# Fitting a minibinder to an archaeal DUF2784 protein

A surface that mixes oily and charged side chains poses a chemical problem: a binder must cover the nonpolar patches without leaving nearby charges cut off from both water and a partner. The site on this archaeal DUF2784 domain-containing protein was such a surface, with leucines, isoleucines and aromatic rings lying among lysines, arginine and glutamate. All structures and outcomes here were predicted by a structural model and, though plausible, have not been checked by experiment.

Target sequence: MVKNTFDDGLAGMKIPKTNLILAELVKWFHIGIVVFTGIGWMLPWPQSWQLLLILVPLMKLHWMTNNGICFFTTLEHKLRGNPKAGSSEQGSFLHKLSTALLGKYSPSEKAVVAASEVGMYVGWVIAALRLFAL

Starting binder: GKPELTKEQKEKLLKLFEKNIELYNEEMDLSGEGPFIILGIYDALNYPEDFTDEEIDKIIEKAEKRIKKLQ

Modelled complex:
């Protein structure tokens, strides 16, 4: 055993402070992405419609190739030292956001994910129609 | 001087750190309260010389209150 009296109380704390701060920044950035995919089609700028047209298919492809798990969700959990990071047991970012907003009235994880997929598809179609109508 | 945490304070802060991180991994916090509590415990554990016993007791109280609120 290597004795380090200064760090003995920190032996159970394997998470650097910078990782905790970065995890919070990743969380809010990810919330911003989710909000944008929900409202980007209704913004008045063609650039938002263009970005949504590119972003939604890339997000869908990413989920298809990553077992339905978003990289940003995994990164956030990894930075906080969650041993379940990268697995389905880490939980759904969307369901946790829904629960934070609605509490006990939040739909199930399955329902939240399904609703988000429908919403992204509809928003993507509307953004395409708006951009094409220019 | 540079006061050290008592064994009891250190043990309590470590348990609260783990519990608060665990709850934060399970439930999303939009208020900002969770991150500030977690960082406060981190600072108390790593830099106890910057805190009085009263300040450490306040950090413990806030961390315990958050756990109760989320249960």
């Amino acid at each position: 055993m290597v004795k380090n009296t200064f760090d003995d109380g920190l032996a159970g704390m394997k998470i650097p402070k910078t990782n905790l701060i970065l995890a919070e920044l990743v969380k809010w950035f990810h919330i911003g992405i989710v909000v944008f995919t929900g409202i980007g089609w209704m913004l008045p700028w063609p650039q938002s419609w263009q970005l949504l047209l590119i972003l939604v298919p890339l997000m869908k492809l990413h989920w298809m190739t990553n077992n339905g798990i978003c990289f940003f969700t995994t990164l956030e959990h990894k930075l906080r030292g969650n041993p379940k990071a990268g697995s389905s047991e880490q939980g759904s970012f969307l369901h946790k956001l829904s629960t934070a907003l609605l509490g006990k009235y939040s739909p199930s994880e399955k329902a939240v994910v399904a609703a988000s997929e429908v919403g992204m598809y509809v928003g993507w179609v509307i953004a395409a129609l708006r951009l094409f109508a220019l | 001087g540079k006061p050290e945490l008592t064994k009891e304070q250190k043990e309590k802060l470590l348990k609260l750190f783990e519990k608060n991180i665990e709850l934060y991994n399970e439930e999303m916090d939009l208020s900002g309260e969770g991150p500030f509590i977690i960082l406060g415990i981190y600072d108390a554990l790593n830099y106890p010389e910057d805190f009085t016993d009263e300040e450490i007791d306040k950090i413990i109280e806030k961390a315990e209150k958050r756990i109760k609120k989320l249960q």

The 71-residue binder met the target with two helices and the loop between them. From the first helix, Y24 hydrogen-bonded to target E24, K27 and R80. The loop laid M28 and L30 on a largely nonpolar patch, and the second helix ran past target K17 and L20. Each candidate carried one swap made on the baseline, the best design up to that point.

## K10Y

Binder K10, in the first helix, only grazed target G9. Swapping it for tyrosine left the predicted stability of the complex about the same. The ring settled against target F6, but this contact apparently added little, and the swap was not kept.

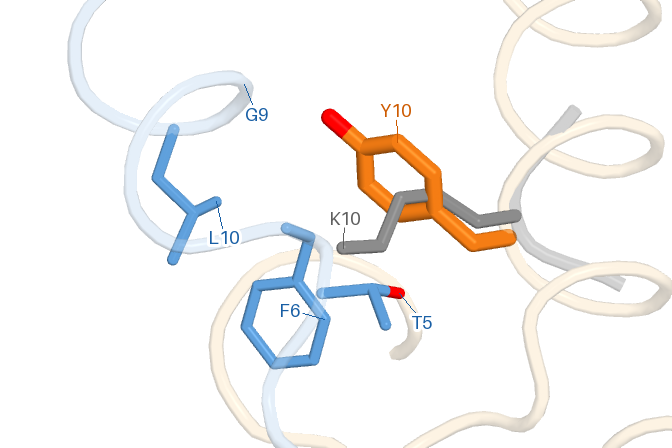
K10Y beside target T5, F6, G9 and L10, with the old side chain in gray, the new in orange and target residues in blue. Dashes in these pictures mark polar contacts in a single prediction; some don't hold up in repeat predictions, and the text doesn't count them.

## M28F

Loop residue M28, which rested on target F93, K96 and L97, became phenylalanine. The swap was predicted to destabilize the complex severely. The ring kept those partners and reached target K27 and I31, but binder L30 lost its contact with target W28. A rigid ring probably could not adapt as methionine did, and so disturbed its neighbor.

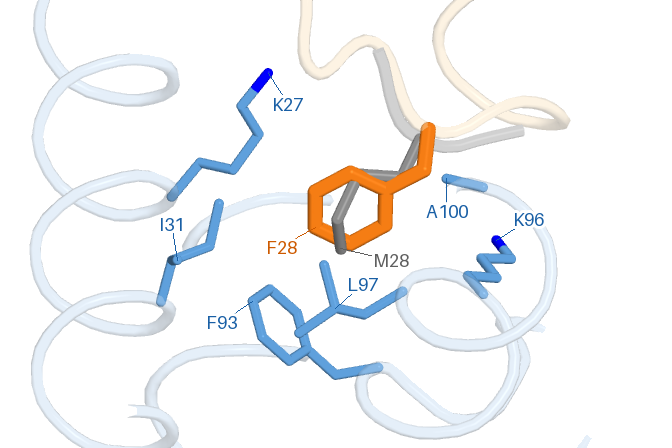
M28F among target K27, I31, F93, K96, L97 and A100.

## N25D

In the first helix, N25 lay against target N82 and made a backbone hydrogen bond to target K96. Aspartate here was predicted to destabilize the complex. It gained a salt bridge to target R80, a hydrogen bond to N82 and contact with H77, but also came close to target E76. That repulsion, with the cost of partly burying a charge, may have outweighed the gains.

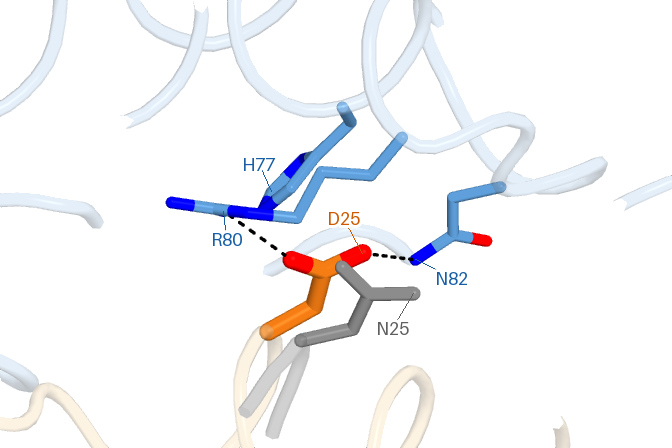
N25D with target H77, R80 and N82.

## P35K

This candidate put lysine in place of P35, a second-helix residue that touched target E24. The prediction was a less stable complex. Lysine lay against E24 without forming a salt bridge. Although binder E26 paired with target K84, Y24 lost its hydrogen bond to target R80 and L39 left target I21. Lysine seemingly offered too little in exchange.

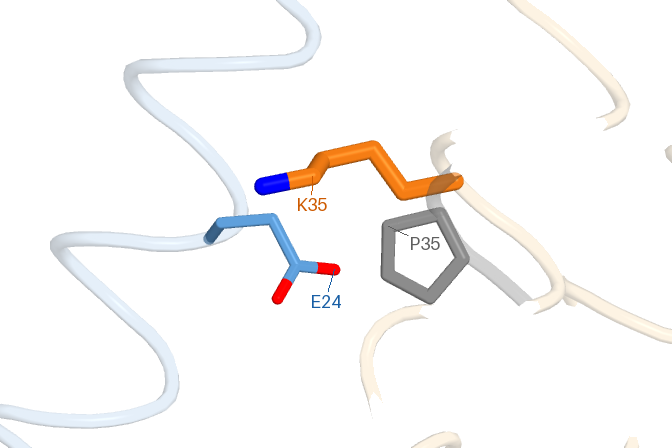
P35K next to target E24.

## N25G

Glycine removed the side chain with which binder N25 met target N82. This was predicted to destabilize the complex. The backbone bond to target K96 survived, but the contact with N82 disappeared. That loss and glycine's weak tendency to form helices were both plausible causes.

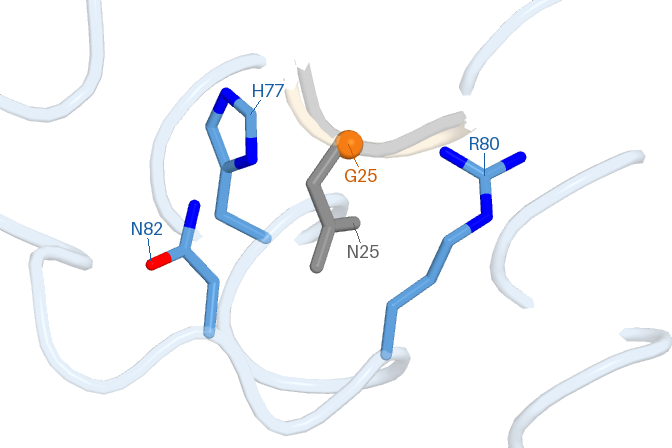
N25G near target H77, R80 and N82.

## N46Y

Binder N46, which brushed target M13 from the second helix, was swapped for tyrosine. Predicted stability hardly moved. The ring reached target L10 while binder Y42 and L45 came away from M13, suggesting an even trade. The starting design remained the baseline.

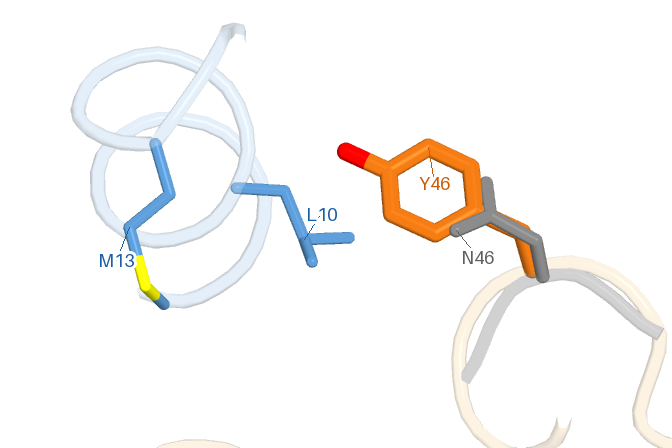
N46Y with target L10 and M13.

## L30F

Loop residue L30 nestled among target W28, L97, A100 and L101. With phenylalanine in its place, the complex was predicted to be far less stable. The ring retained these partners and added target I31, so the contacts alone did not explain the result. Perhaps the hollow suited a branched side chain better than a broad, flat one.

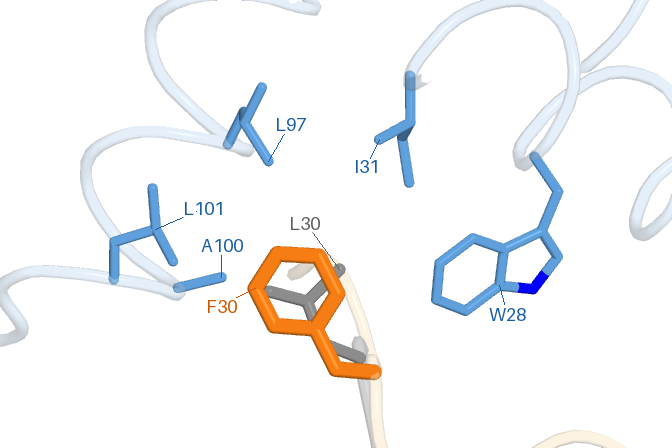
L30F among target W28, I31, L97, A100 and L101.

## D43N

D43, in the second helix, formed a salt bridge with target K17. Its neutral counterpart, asparagine, was predicted to destabilize the complex. The new residue found no lasting partner, and binder Y24 lost its hydrogen bonds to target K27 and R80. Since the two side chains are similar in size, the missing charge was the likely cause.

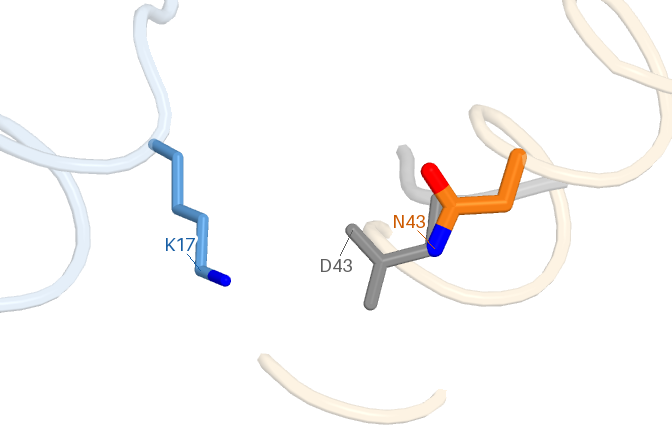
D43N beside target K17.

## D29M

Methionine replaced D29, a loop residue with a backbone hydrogen bond to target K27. A large destabilization was predicted. The bond persisted, leaving no explanation in the contacts. Aspartate may have supported the loop's shape or complemented the nearby positive charge.

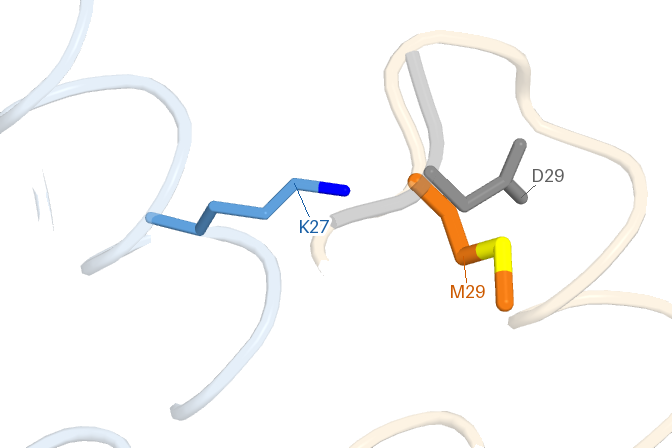
D29M beside target K27.

## I21M

Binder I21, in the first helix, made only glancing contact with target I15, L20 and R80. A swap to methionine was predicted to stabilize the complex. M21 lay against target R80, presumably because its longer, unbranched chain could reach along the arginine. Binder M28 also gained target I31, while Y42 met target L20 and hydrogen-bonded to the backbone of target I15. This candidate became the baseline.

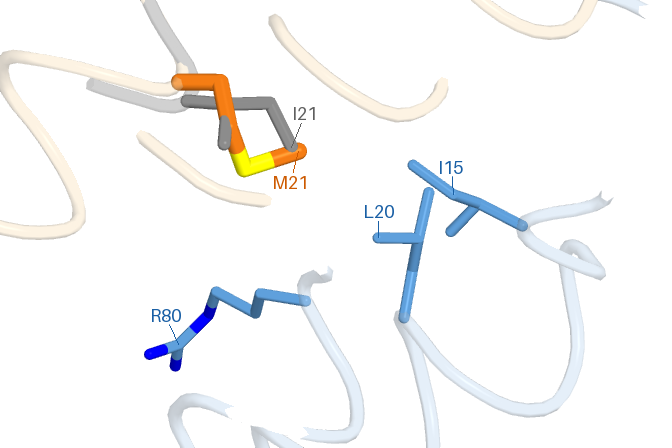
I21M with target I15, L20 and R80.

## N25F

On the I21M baseline, N25 still touched target N82 and bonded through the backbone to target K96. Phenylalanine at this position was predicted to destabilize the complex. It kept both contacts and leaned on target R80, but binder Y24 lost its hydrogen bonds to target K27 and R80, and binder D29 approached the like charge of target E24. The ring probably crowded this polar network.

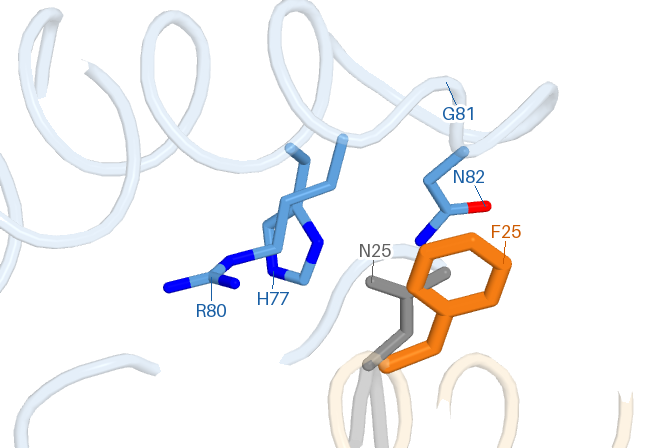
N25F near target H77, R80, G81 and N82.

## P35F

Binder P35, resting on target E24, was next changed to phenylalanine. The complex was predicted to become more stable. The ring spanned target I21 and E24, while binder Y24 settled against E24 and N25 against target H77. As with lysine, Y24 lost its bond to target R80 and L39 left target I21. Unlike lysine, phenylalanine covered that isoleucine itself, which may explain the difference. I21M+P35F became the baseline.

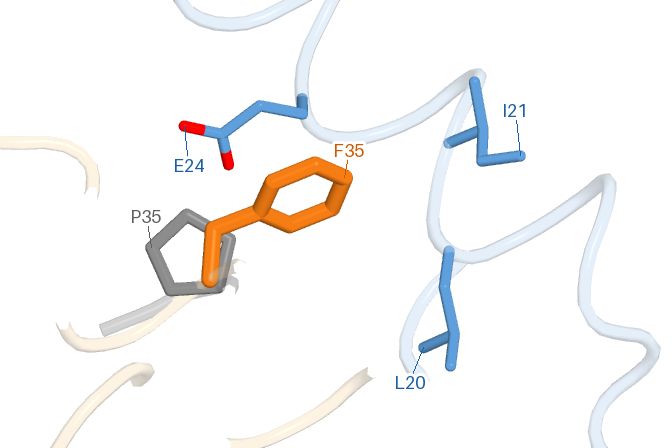
P35F with target L20, I21 and E24.

## I38P

In this baseline, I38 of the second helix only skimmed target L20. Introducing proline was predicted to destabilize the complex. P38 had no lasting target contact, and binder Y42 parted from target L20, among other shifts. Proline lacks the amide hydrogen that bonds helical turns together, so it probably distorted the helix.

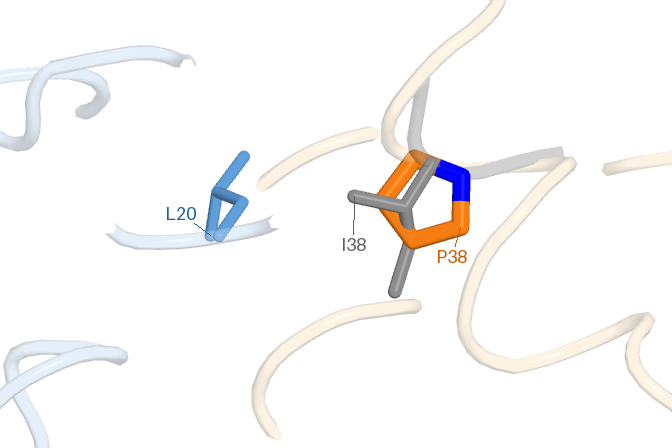
I38P next to target L20.

## L14F

L14, in the first helix, now lay on target L10. Phenylalanine there was predicted to neither stabilize nor destabilize the complex appreciably. It met target T5 and G12 instead, apparently an equivalent arrangement, and leucine was retained.

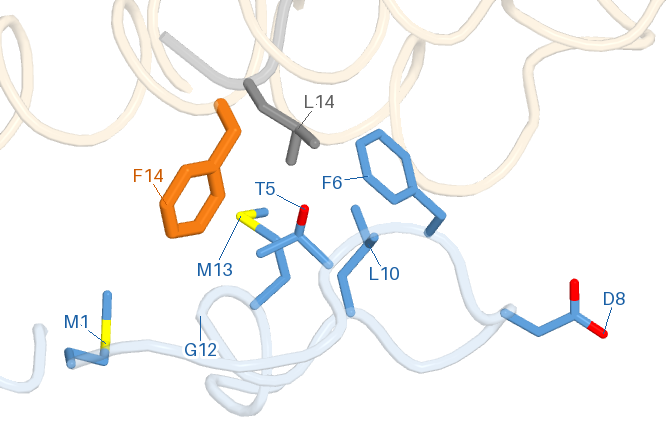
L14F near target T5, F6, L10, G12 and M13.

## Y47A

Y47, in the loop after the second helix, had no persistent contact with the target. Trimming it to alanine had essentially no predicted effect. Alanine was equally unengaged, consistent with a position outside the interface, and the baseline stood.

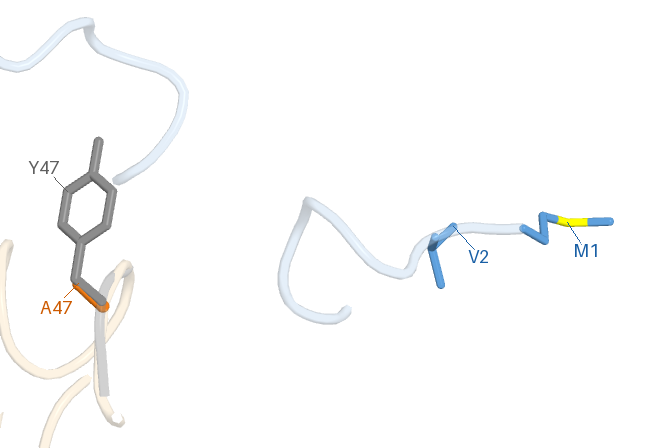
Y47A with target M1 and V2.

## E26Q

Glutamine replaced E26, a first-helix residue in faint contact with target K96. The candidate was predicted to be about as stable as the baseline and was set aside. The contact stayed faint, suggesting that this charge contributed little.

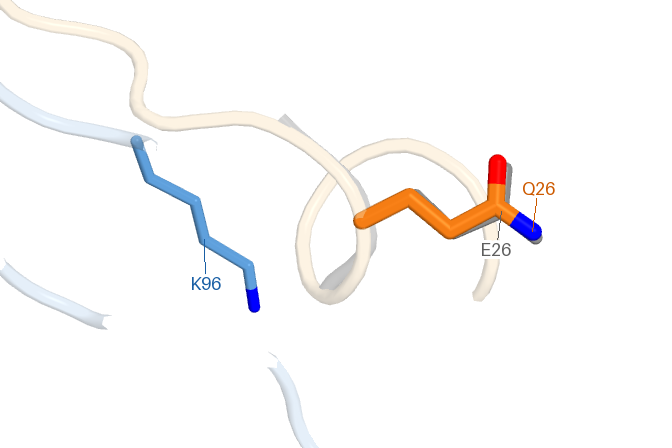
E26Q beside target K96.

## L14M

Binder L14, still against target L10, was swapped for methionine. Predicted stability was practically unchanged. Methionine kept L10 and added target F6, but this stretch of the target seemed indifferent to which large nonpolar residue faced it. The swap was not carried forward.

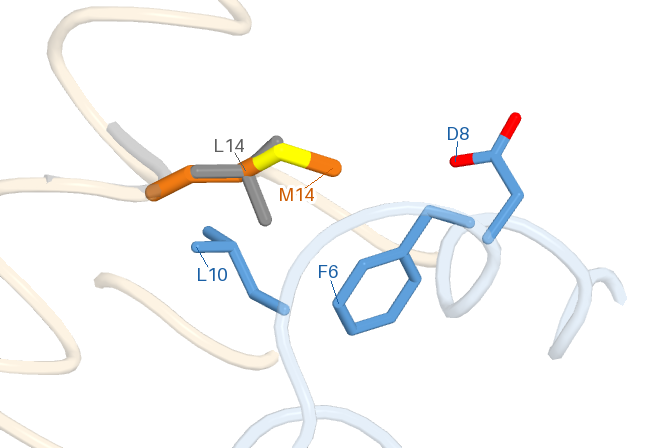
L14M with target F6, D8 and L10.

## The resulting design

The best design was I21M+P35F. Together, these swaps were predicted to stabilize the complex greatly relative to the start, and the interface was modelled with confidence.

Final binder: GKPELTKEQKEKLLKLFEKNMELYNEEMDLSGEGFFIILGIYDALNYPEDFTDEEIDKIIEKAEKRIKKLQ

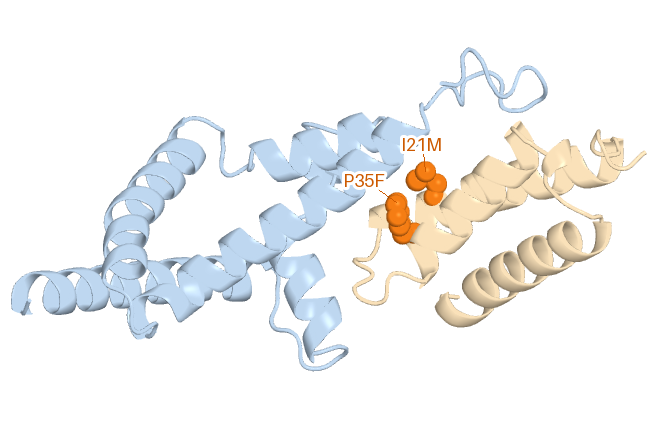
The whole final complex, with the target in pale blue, the binder in pale orange and the I21M+P35F side chains as orange spheres.

## What this target wants from a binder

The predictions favored nonpolar side chains matched to the local shape. In the binder loop, that meant flexible M28 against target F93 and L97, and branched L30 against target W28, A100 and L101. On the helices, it meant methionine at 21 reaching target R80 and phenylalanine at 35 covering target I21.

Among the polar positions, the predictions favored aspartate at 29, a negative charge at 43 opposite target K17, and neutral asparagine at 25 over aspartate, glycine or phenylalanine. Binder Y24 hydrogen-bonded to target E24 and K27, and Y42 to the target backbone at I15 and K17, while F17 and L39 added packing, although none of these was tested by a swap.

The changes to avoid, by these predictions, were phenylalanine at 28 or 30, methionine at 29, lysine at 35, proline at 38 and loss of the charge at 43. The swaps tried at 10, 14, 26, 46 and 47 made little difference. Extra contact alone was a poor guide to predicted stability, since the same ring that suited position 35 was strongly disfavored in the loop.